# Shaping a minibinder for glutathione S-transferase U3

A lone cysteine sits among leucines and methionines in this largely helical site on *Arabidopsis thaliana* glutathione S-transferase U3. We edit a 78-residue minibinder against it, building each variant on the best design so far, the current lead. All structures and binding effects are computed, and only experiments could confirm them.

Target sequence: MAEKEEGVKLIGSWASPFSRRVEMALKLKGVPYDYLDEDYLVVKSPLLLQLNPVYKKVPVLVHNGKILPESQLILEYIDQTWTNNPILPQSPYDKAMARFWAKFVDEQVTMIGLRSLVKSEKRIDVAIEEVQELIMLLENQITGKKLFGGETIGFLDMVVGSMIPFCLARAWEGMGIDMIPEEKFPELNRWIKNLKEIEIVRECIPDREKHIEHMMKIVGRIKAV

Starting binder: DFIEDIIELFRNFKKSMNPKDQKKVDDFIRRLRRIKRTGDGEEFARILQELKKAADGSSSDFRKIFYTVLFMIEVYFF

Co-folded model of the target and the binder:
Amino acid sequence: MAEKEEGVKLIGSWASPFSRRVEMALKLKGVPYDYLDEDYLVVKSPLLLQLNPVYKKVPVLVHNGKILPESQLILEYIDQTWTNNPILPQSPYDKAMARFWAKFVDEQVTMIGLRSLVKSEKRIDVAIEEVQELIMLLENQITGKKLFGGETIGFLDMVVGSMIPFCLARAWEGMGIDMIPEEKFPELNRWIKNLKEIEIVRECIPDREKHIEHMMKIVGRIKAV
Amino acid sequence: DFIEDIIELFRNFKKSMNPKDQKKVDDFIRRLRRIKRTGDGEEFARILQELKKAADGSSSDFRKIFYTVLFMIEVYFF
């Protein structure tokens, strides 16, 4: 019996929003997997360096010996490999637009937010408005929908949900910034409530205090290079 | 560069801080420059713990720095 060649392994980190979205997809599909924890920030394990020498980052999915890095690509692979509970929309156009908005979130919303807080010479209120203009584009995309995926959790819900209401919202709340106030973003706030009612989301997104405790624990493993 | 971006973050907040907090920021910057040369992760962890303590206190500037650094770790390393 050679059933171990069908195994699924996820190399990830509990602290990583990118690993969290992949776990959501695996749980949604009901796929059993081995989770291998990569809690080294700077000095990556020999295994991670072997599996993802190009970017040296989590998550990495290993399926039947085949290695796949990059969380959004991993989500698409999972959806194509296990067809129950579809994650991406069926039409080619809708699928392309889901990819477009997912890329927008990970590249633009995340990077502008970081730039505004770290390197901006602008006043903080101007920086907030710039980020809110980008977030308004997502508000428009969720208007009239329960979830980005419609009635059930989908690709964009996993990408946006692991970033905005988890990673970014916690940063903003810690800083005392109300980046997505109800009166300006009623549809996104409704979406966040709907998202948090989903069991796999609650299972994969750690509570705030545990998230901070974990980050503080692993930071001592940094060898700044 | 992760360490240089943290240093820049401290410099941006320093401009509006009182002199006592400015001296604390200058100390953090000097320690961060040493960490960049030595790779001393335990010293970085001590800095982050000191930031968290300041953030848990009444300082809104150190709170913003602390949570921004946590976000940077997530983006730069994961």
């Amino acid at each position: 019996m050679a059933e171990k060649e069908e195994g699924v392994k996820l190399i990830g980190s509990w602290a990583s929003p990118f690993s969290r979205r992949v776990e959501m997809a695996l749980k949604l599909k009901g796929v059993p997997y081995d989770y291998l924890d990569e809690d080294y920030l700077v000095v990556k394990s020999p295994l991670l360096l072997q599996l993802n020498p190009v970017y040296k980052k989590v998550p990495v999915l290993v399926h039947n010996g085949k290695i796949l890095p990059e969380s959004q690509l991993i989500l698409e692979y999972i959806d194509q490999t296990w067809t129950n509970n579809p994650i991406l929309p069926q039409s080619p156009y809708d699928k392309a637009m889901a990819r477009f908005w997912a890329k927008f979130v990970d590249e633009q919303v995340t990077m502008i937010g970081l730039r505004s807080l770290v390197k901006s010479e602008k006043r903080i209120d101007v920086a907030i408005e710039e980020v809110q203009e980008l977030i308004m584009l997502l508000e428009n995309q969720i208007t009239g929908k329960k979830l980005f995926g419609g009635e059930t959790i989908g690709f964009l819900d996993m990408v946006v949900g692991s970033m905005i209401p988890f990673c970014l919202a916690r940063a903003w709340e810690g800083m005392g910034i109300d980046m997505i106030p109800e009166e300006k973003f009623p549809e996104l706030n409704r979406w966040i409530k709907n998202l948090k009612e989903i069991e796999i989301v609650r299972e994969c997104i750690p509570d705030r205090e545990k998230h901070i405790e974990h980050m503080m624990k692993i930071v001592g493993r940094i060898k700044a290079v | 560069d992760f360490i240089e971006d943290i240093i820049e973050l401290f410099r941006n907040f320093k401009k509006s801080m009182n002199p006592k907090d400015q001296k604390k920021v200058d100390d953090f910057i000097r320690r961060l420059r040493r960490i960049k040369r030595t790779g001393d992760g335990e010293e970085f962890a001590r800095i982050l713990q000191e930031l968290k303590k300041a953030a848990d206190g009444s300082s809104s500037d150190f709170r913003k720095i602390f949570y921004t650094v946590l976000f940077m770790i997530e983006v730069y390393f994961f």

## Around the cysteine and away from the interface

The binder bearing E74V probably underperforms the current lead in predicted binding and is dropped. On binder helix 4, Glu74 lies against target Cys167 and Met215 and hydrogen-bonds to His211. Valine keeps only Cys167, suggesting that reach matters here.

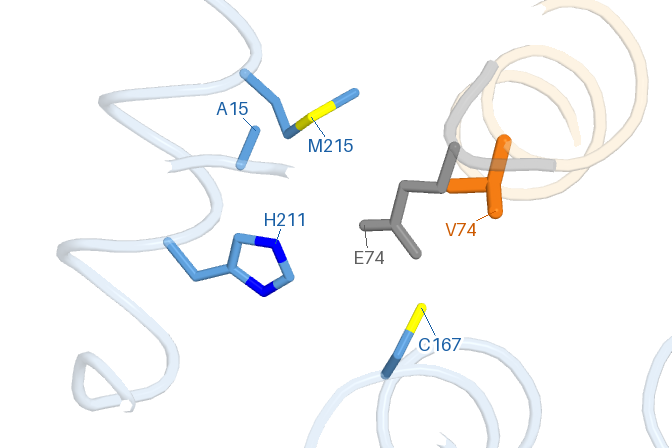
E74V beside target Cys167, His211 and Met215, with the old side chain gray, the new one orange and target residues blue. These views use one predicted model apiece and draw its polar contacts as dashes; the discussion ignores those that don't recur across predictions.

F28W, placed in the current lead, leaves predicted binding about where it was and is not kept. Neither ring makes lasting target contact from this helix 2 position.

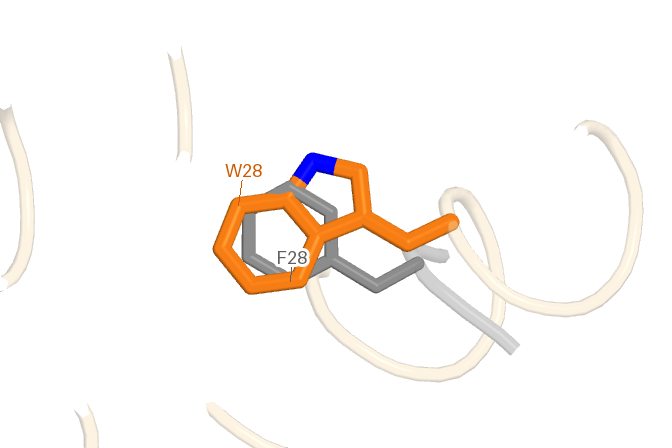
F28W, with no target residue near enough to draw.

## Helices 3 and 4 against the target

The predicted effect of K64W is improved target engagement. Binder Lys64 touches only target Met175, whereas tryptophan also reaches Leu117, Ile124 and Trp172 and hydrogen-bonds to the Leu117 backbone. A broad ring plausibly suits this nonpolar patch better than a charged chain. Although binder Glu74 loses its hydrogen bond, this variant becomes the current lead.

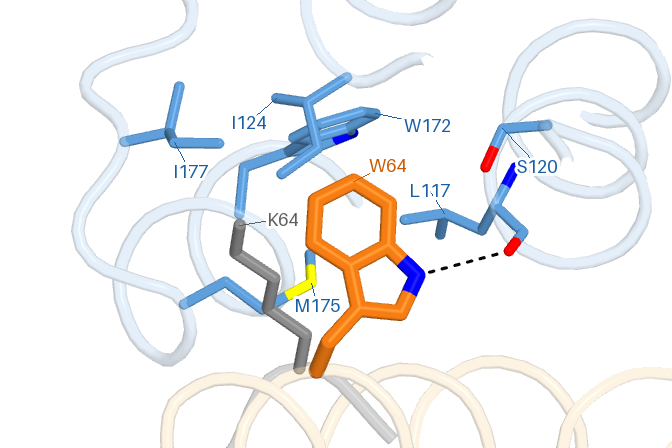
K64W among target Leu117, Ile124, Trp172 and Met175.

The K52M/R63Q variant is predicted to underperform the current lead. Binder Lys52 rests on target Met216, and Arg63 on target Gly174 and Met175. Met52 only grazes target Ile212, and Gln63 loosens both of arginine's contacts. The long stems of charged residues may provide useful packing, but neither edit can be blamed separately.

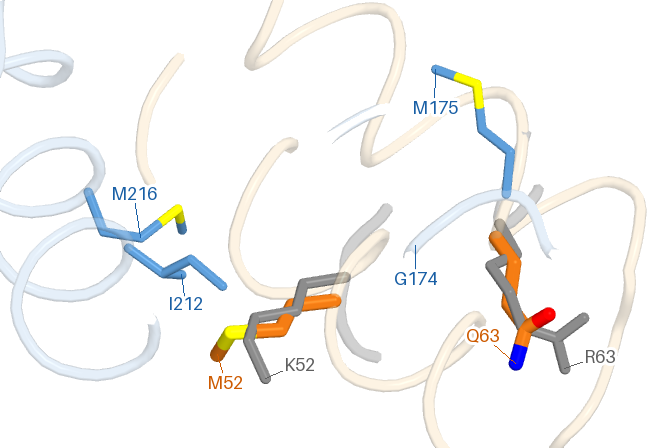
K52M/R63Q near target Gly174, Met175, Ile212 and Met216.

I35W/Y67L/I73F shifts predicted binding sharply for the worse. In the current lead, binder Tyr67 meets target Gly174, Ile73 sits against target Leu41 and Met215, and Ile35 has no steady partner. The variant cannot be placed reliably, so contacts do not explain the loss.

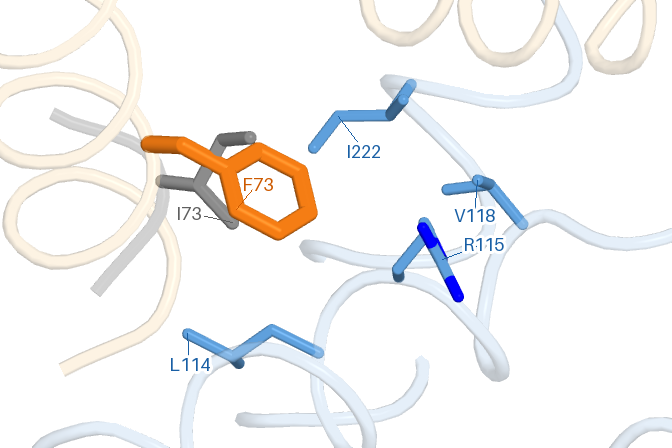
I73F near target Leu114, Arg115, Val118 and Ile222, with the old binder overlaid on the new pose.

With I35F/G41Q/F44V, modelled engagement is greatly reduced. Binder Phe44 normally covers target Val219 and Ile222, which Gly41 brushes. Shrinking the ring could remove support for helix 3, but with three edits and an uncertain pose, that is conjecture.

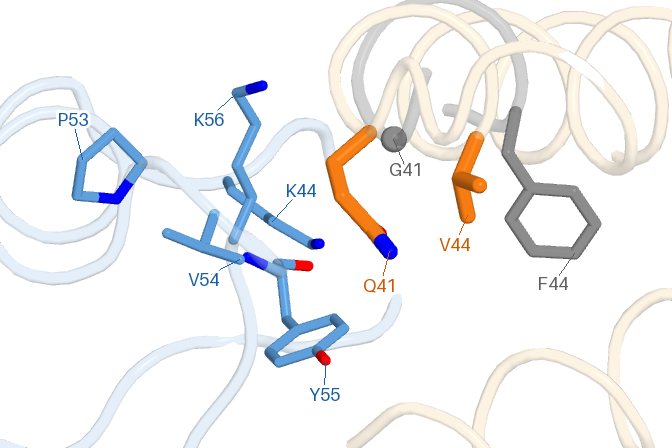
G41Q/F44V near target Lys44, Val54 and Tyr55, with the old binder overlaid on the new pose.

## Helix 4 and its neighbors

The binder bearing Y67Q is predicted to perform like the current lead, so Tyr67 stays. Glutamine preserves the contact with target Gly174, adds Met175 and hydrogen-bonds to Arg208. A polar side chain can apparently stand in for this ring.

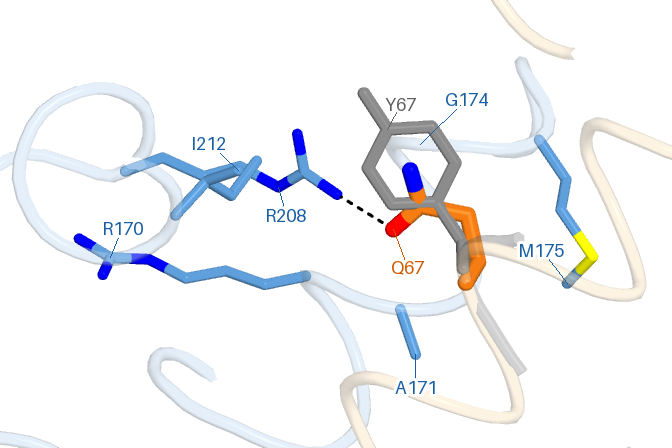
Y67Q beside target Gly174, Met175 and Arg208.

F13Q/W64F leaves computed binding essentially unchanged. Binder Phe13 leans on target Lys122, while Gln13 only skims Leu117. Binder Phe64 retains target Leu117, Ile124 and Met175 without the hydrogen bond or the Trp172 contact, hinting that both are dispensable.

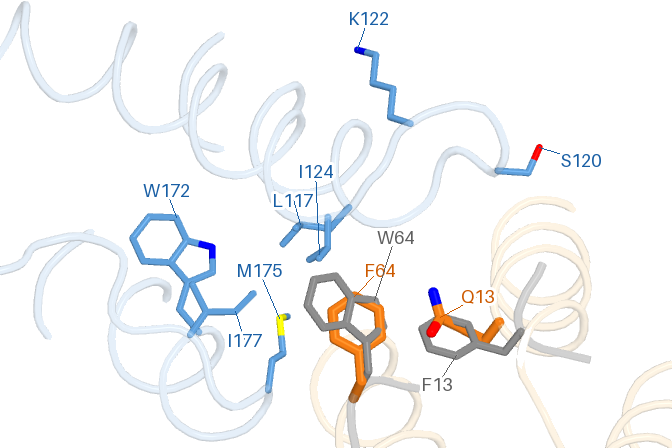
F13Q/W64F with target Leu117, Lys122, Ile124 and Met175.

The predicted effect of L9F/G41M/V75N is a large drop in engagement. In the current lead, binder Leu9 and Val75 touch target Val118 and Thr110, respectively. Added bulk at 9 or 41, or polarity at 75, might disturb the fit, but no dependable pose emerges to distinguish them.

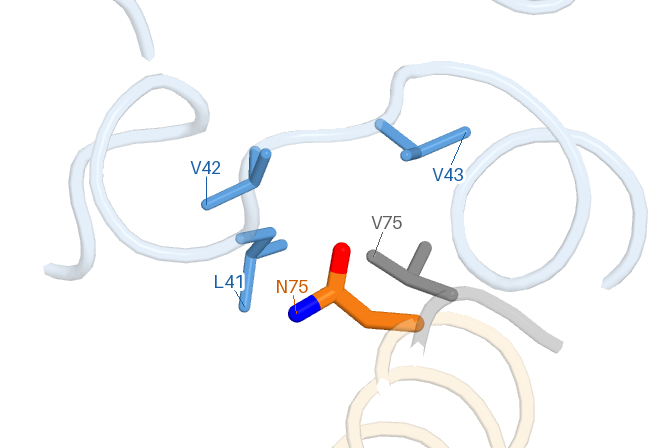
V75N near target Leu41, Val42 and Val43, with the old binder overlaid on the new pose.

The Q49Y/W64Y variant roughly matches the current lead in predicted binding and is not adopted. Binder Tyr49 makes less contact with target Met216 than glutamine does. Tyr64 keeps target Leu117, Ile124 and Met175, hydrogen-bonding to Ser120 and the Leu117 backbone. Position 64 seems to accept several aromatic rings.

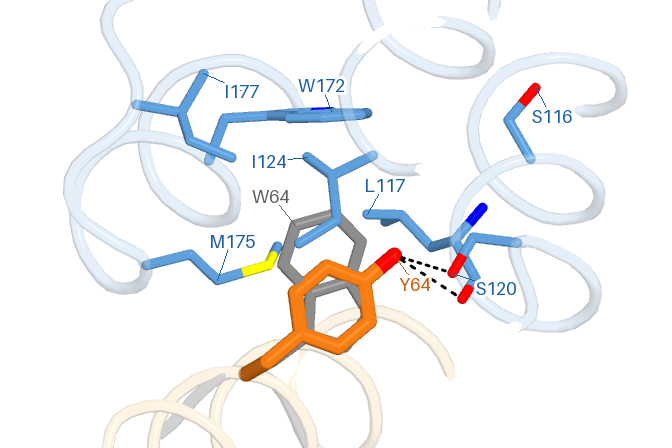
W64Y among target Leu117, Ser120, Ile124 and Met175.

## The target's loops and the binder's C-terminal region

G41D/E42Y/R63T shifts predicted binding unfavorably. From positions that had scant contact, binder Asp41 hydrogen-bonds to the target backbone at Val42 and Val43, and Tyr42 lies along target Ile222 to Ala224. However, Thr63 gives up most of arginine's packing, and binder Leu48 and Gln49 leave target Met216. The new loop contacts may not repay those losses.

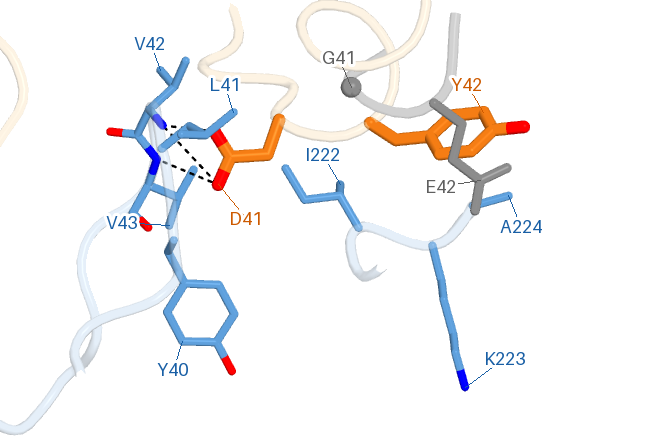
G41D/E42Y near target Val42, Val43, Ile222 and Lys223.

With W64Y/Y76L, modelled engagement improves, and both edits enter the current lead. Binder Tyr64 holds only target Ile124 and Met175. Leu76 keeps tyrosine's contact with target Leu114, while its backbone gains a hydrogen bond to target Lys57. Since W64Y brings no gain alongside Q49Y, the smaller leucine may be helping the helix end settle, although no variant isolates it.

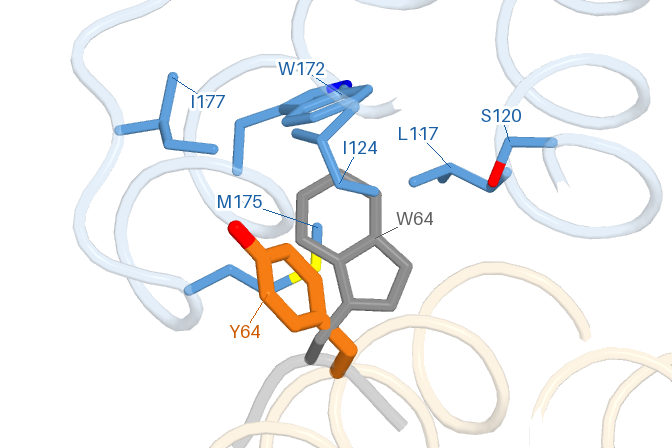
W64Y beside target Leu117, Ile124, Trp172 and Met175.

The binder bearing G41K/F71W is predicted to underperform the current lead. Binder Phe71 nestles among target Leu114, Leu117, Cys167, Leu168 and Ala171; tryptophan trades Cys167 for Gly113, Trp172 and Met175. Binder Lys41 presses against target Val42, Val43 and Ile222, where glycine made little contact, while Leu48 loses target Met216. A wider footprint does not guarantee a better design.

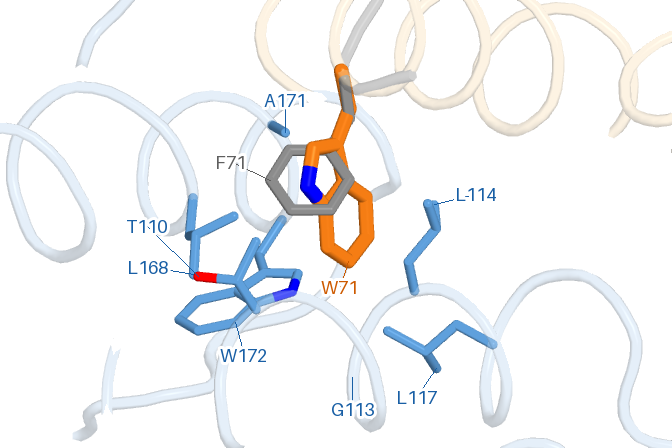
F71W among target Gly113, Leu114, Leu117, Leu168 and Trp172.

G39V/A45M/F78Y weakens predicted binding, and the pose moves. Binder Phe78 contacts target Ser13, Ala15, Asp39 and Ile218 and shares a backbone hydrogen bond with Val58. Tyr78 instead sits by target Pro17, Phe18 and Thr110. Val39 reaches target Lys223 and Ala224, and Met45 exchanges target Val219 for Met216 and Gly220. Any of these larger side chains could be displacing the binder.

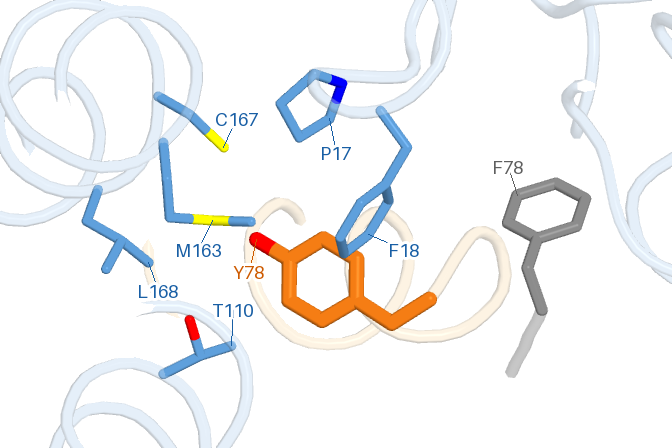
F78Y near target Pro17, Phe18 and Thr110, with the old binder overlaid on the new pose.

The predicted effect of R63Q/F71W/F77Y is improved engagement, and all three edits are carried forward. Binder Gln63 hydrogen-bonds to the backbone of target Gly174, which arginine by now only brushes. Trp71 gains target Gly113 and Trp172 while releasing Leu117 and Cys167. Tyr77 retains target Leu41, Val42 and Lys44 and adds a hydrogen bond to the Val42 backbone. R63Q and F71W each also appear in a losing variant, so their value may depend on the accompanying edits.

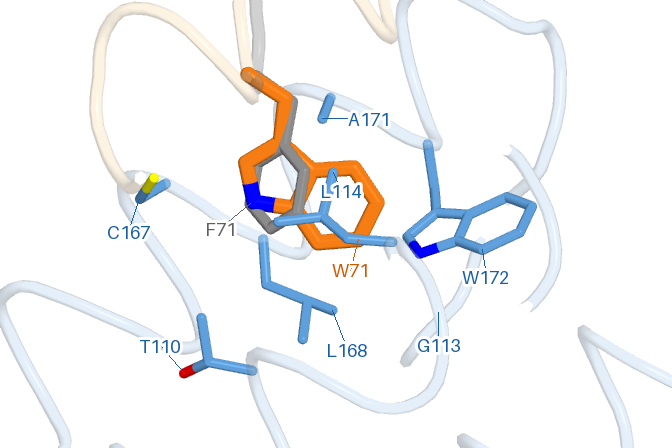
F71W beside target Gly113, Leu114, Leu168, Ala171 and Trp172.

The S60P variant probably trails the current lead in predicted binding and is set aside. Neither residue steadily touches the target. Proline may distort binder helix 4, which would fit the loss of Gln63's hydrogen bond and, indirectly, of Leu48 and Gln49 contacts with target Met216.

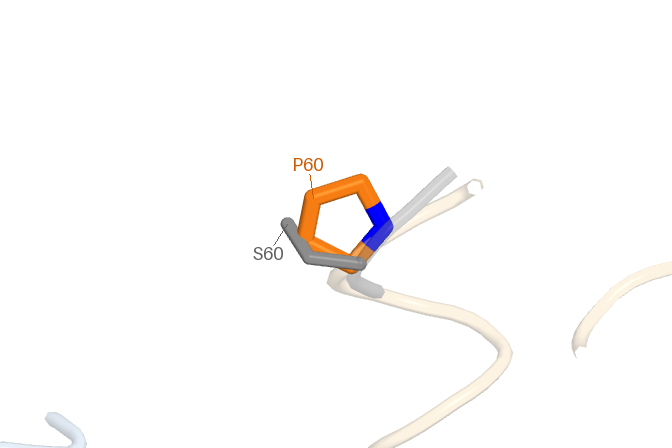
S60P, with no target residue near enough to draw.

## The whole interface

The best design carries R63Q/K64Y/F71W/Y76L/F77Y. It has a confidently modelled interface and is predicted to bind far better than the starting binder.

Final binder: DFIEDIIELFRNFKKSMNPKDQKKVDDFIRRLRRIKRTGDGEEFARILQELKKAADGSSSDFQYIFYTVLWMIEVLYF

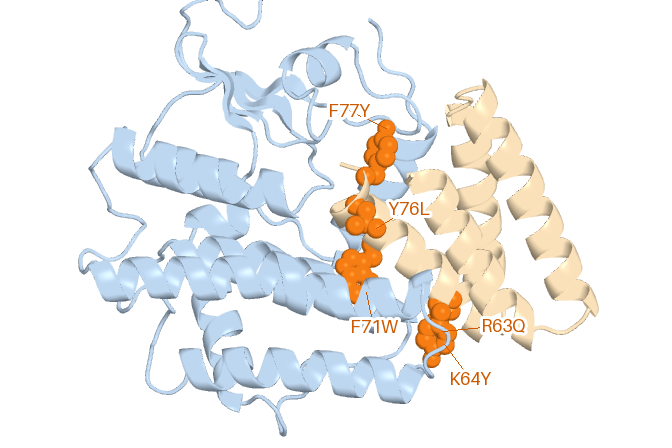
The final complex, with the target pale blue, the binder pale orange and side chains that differ from the start as orange spheres.

The predictions favor a largely nonpolar face on binder helix 4. Position 64 suits an aromatic ring against target Ile124 and Met175, and position 71 another among target Leu114, Leu168 and Ala171. Glutamate is probably preferable to valine at 74, beside target Cys167 and His211, while 67 accepts tyrosine or glutamine. In the favored combinations, binder Leu76 covers target Leu114, and Gln63 and Tyr77 hydrogen-bond to the target backbone.

The predictions also favor keeping binder Phe44 and Leu48 against the target's Met216 and Val219 patch, and Phe78 by target Ser13 and Ala15. They argue tentatively against proline at 60 and against replacing binder Gly41: every variant that changes this glycine fares worse, though always alongside other edits.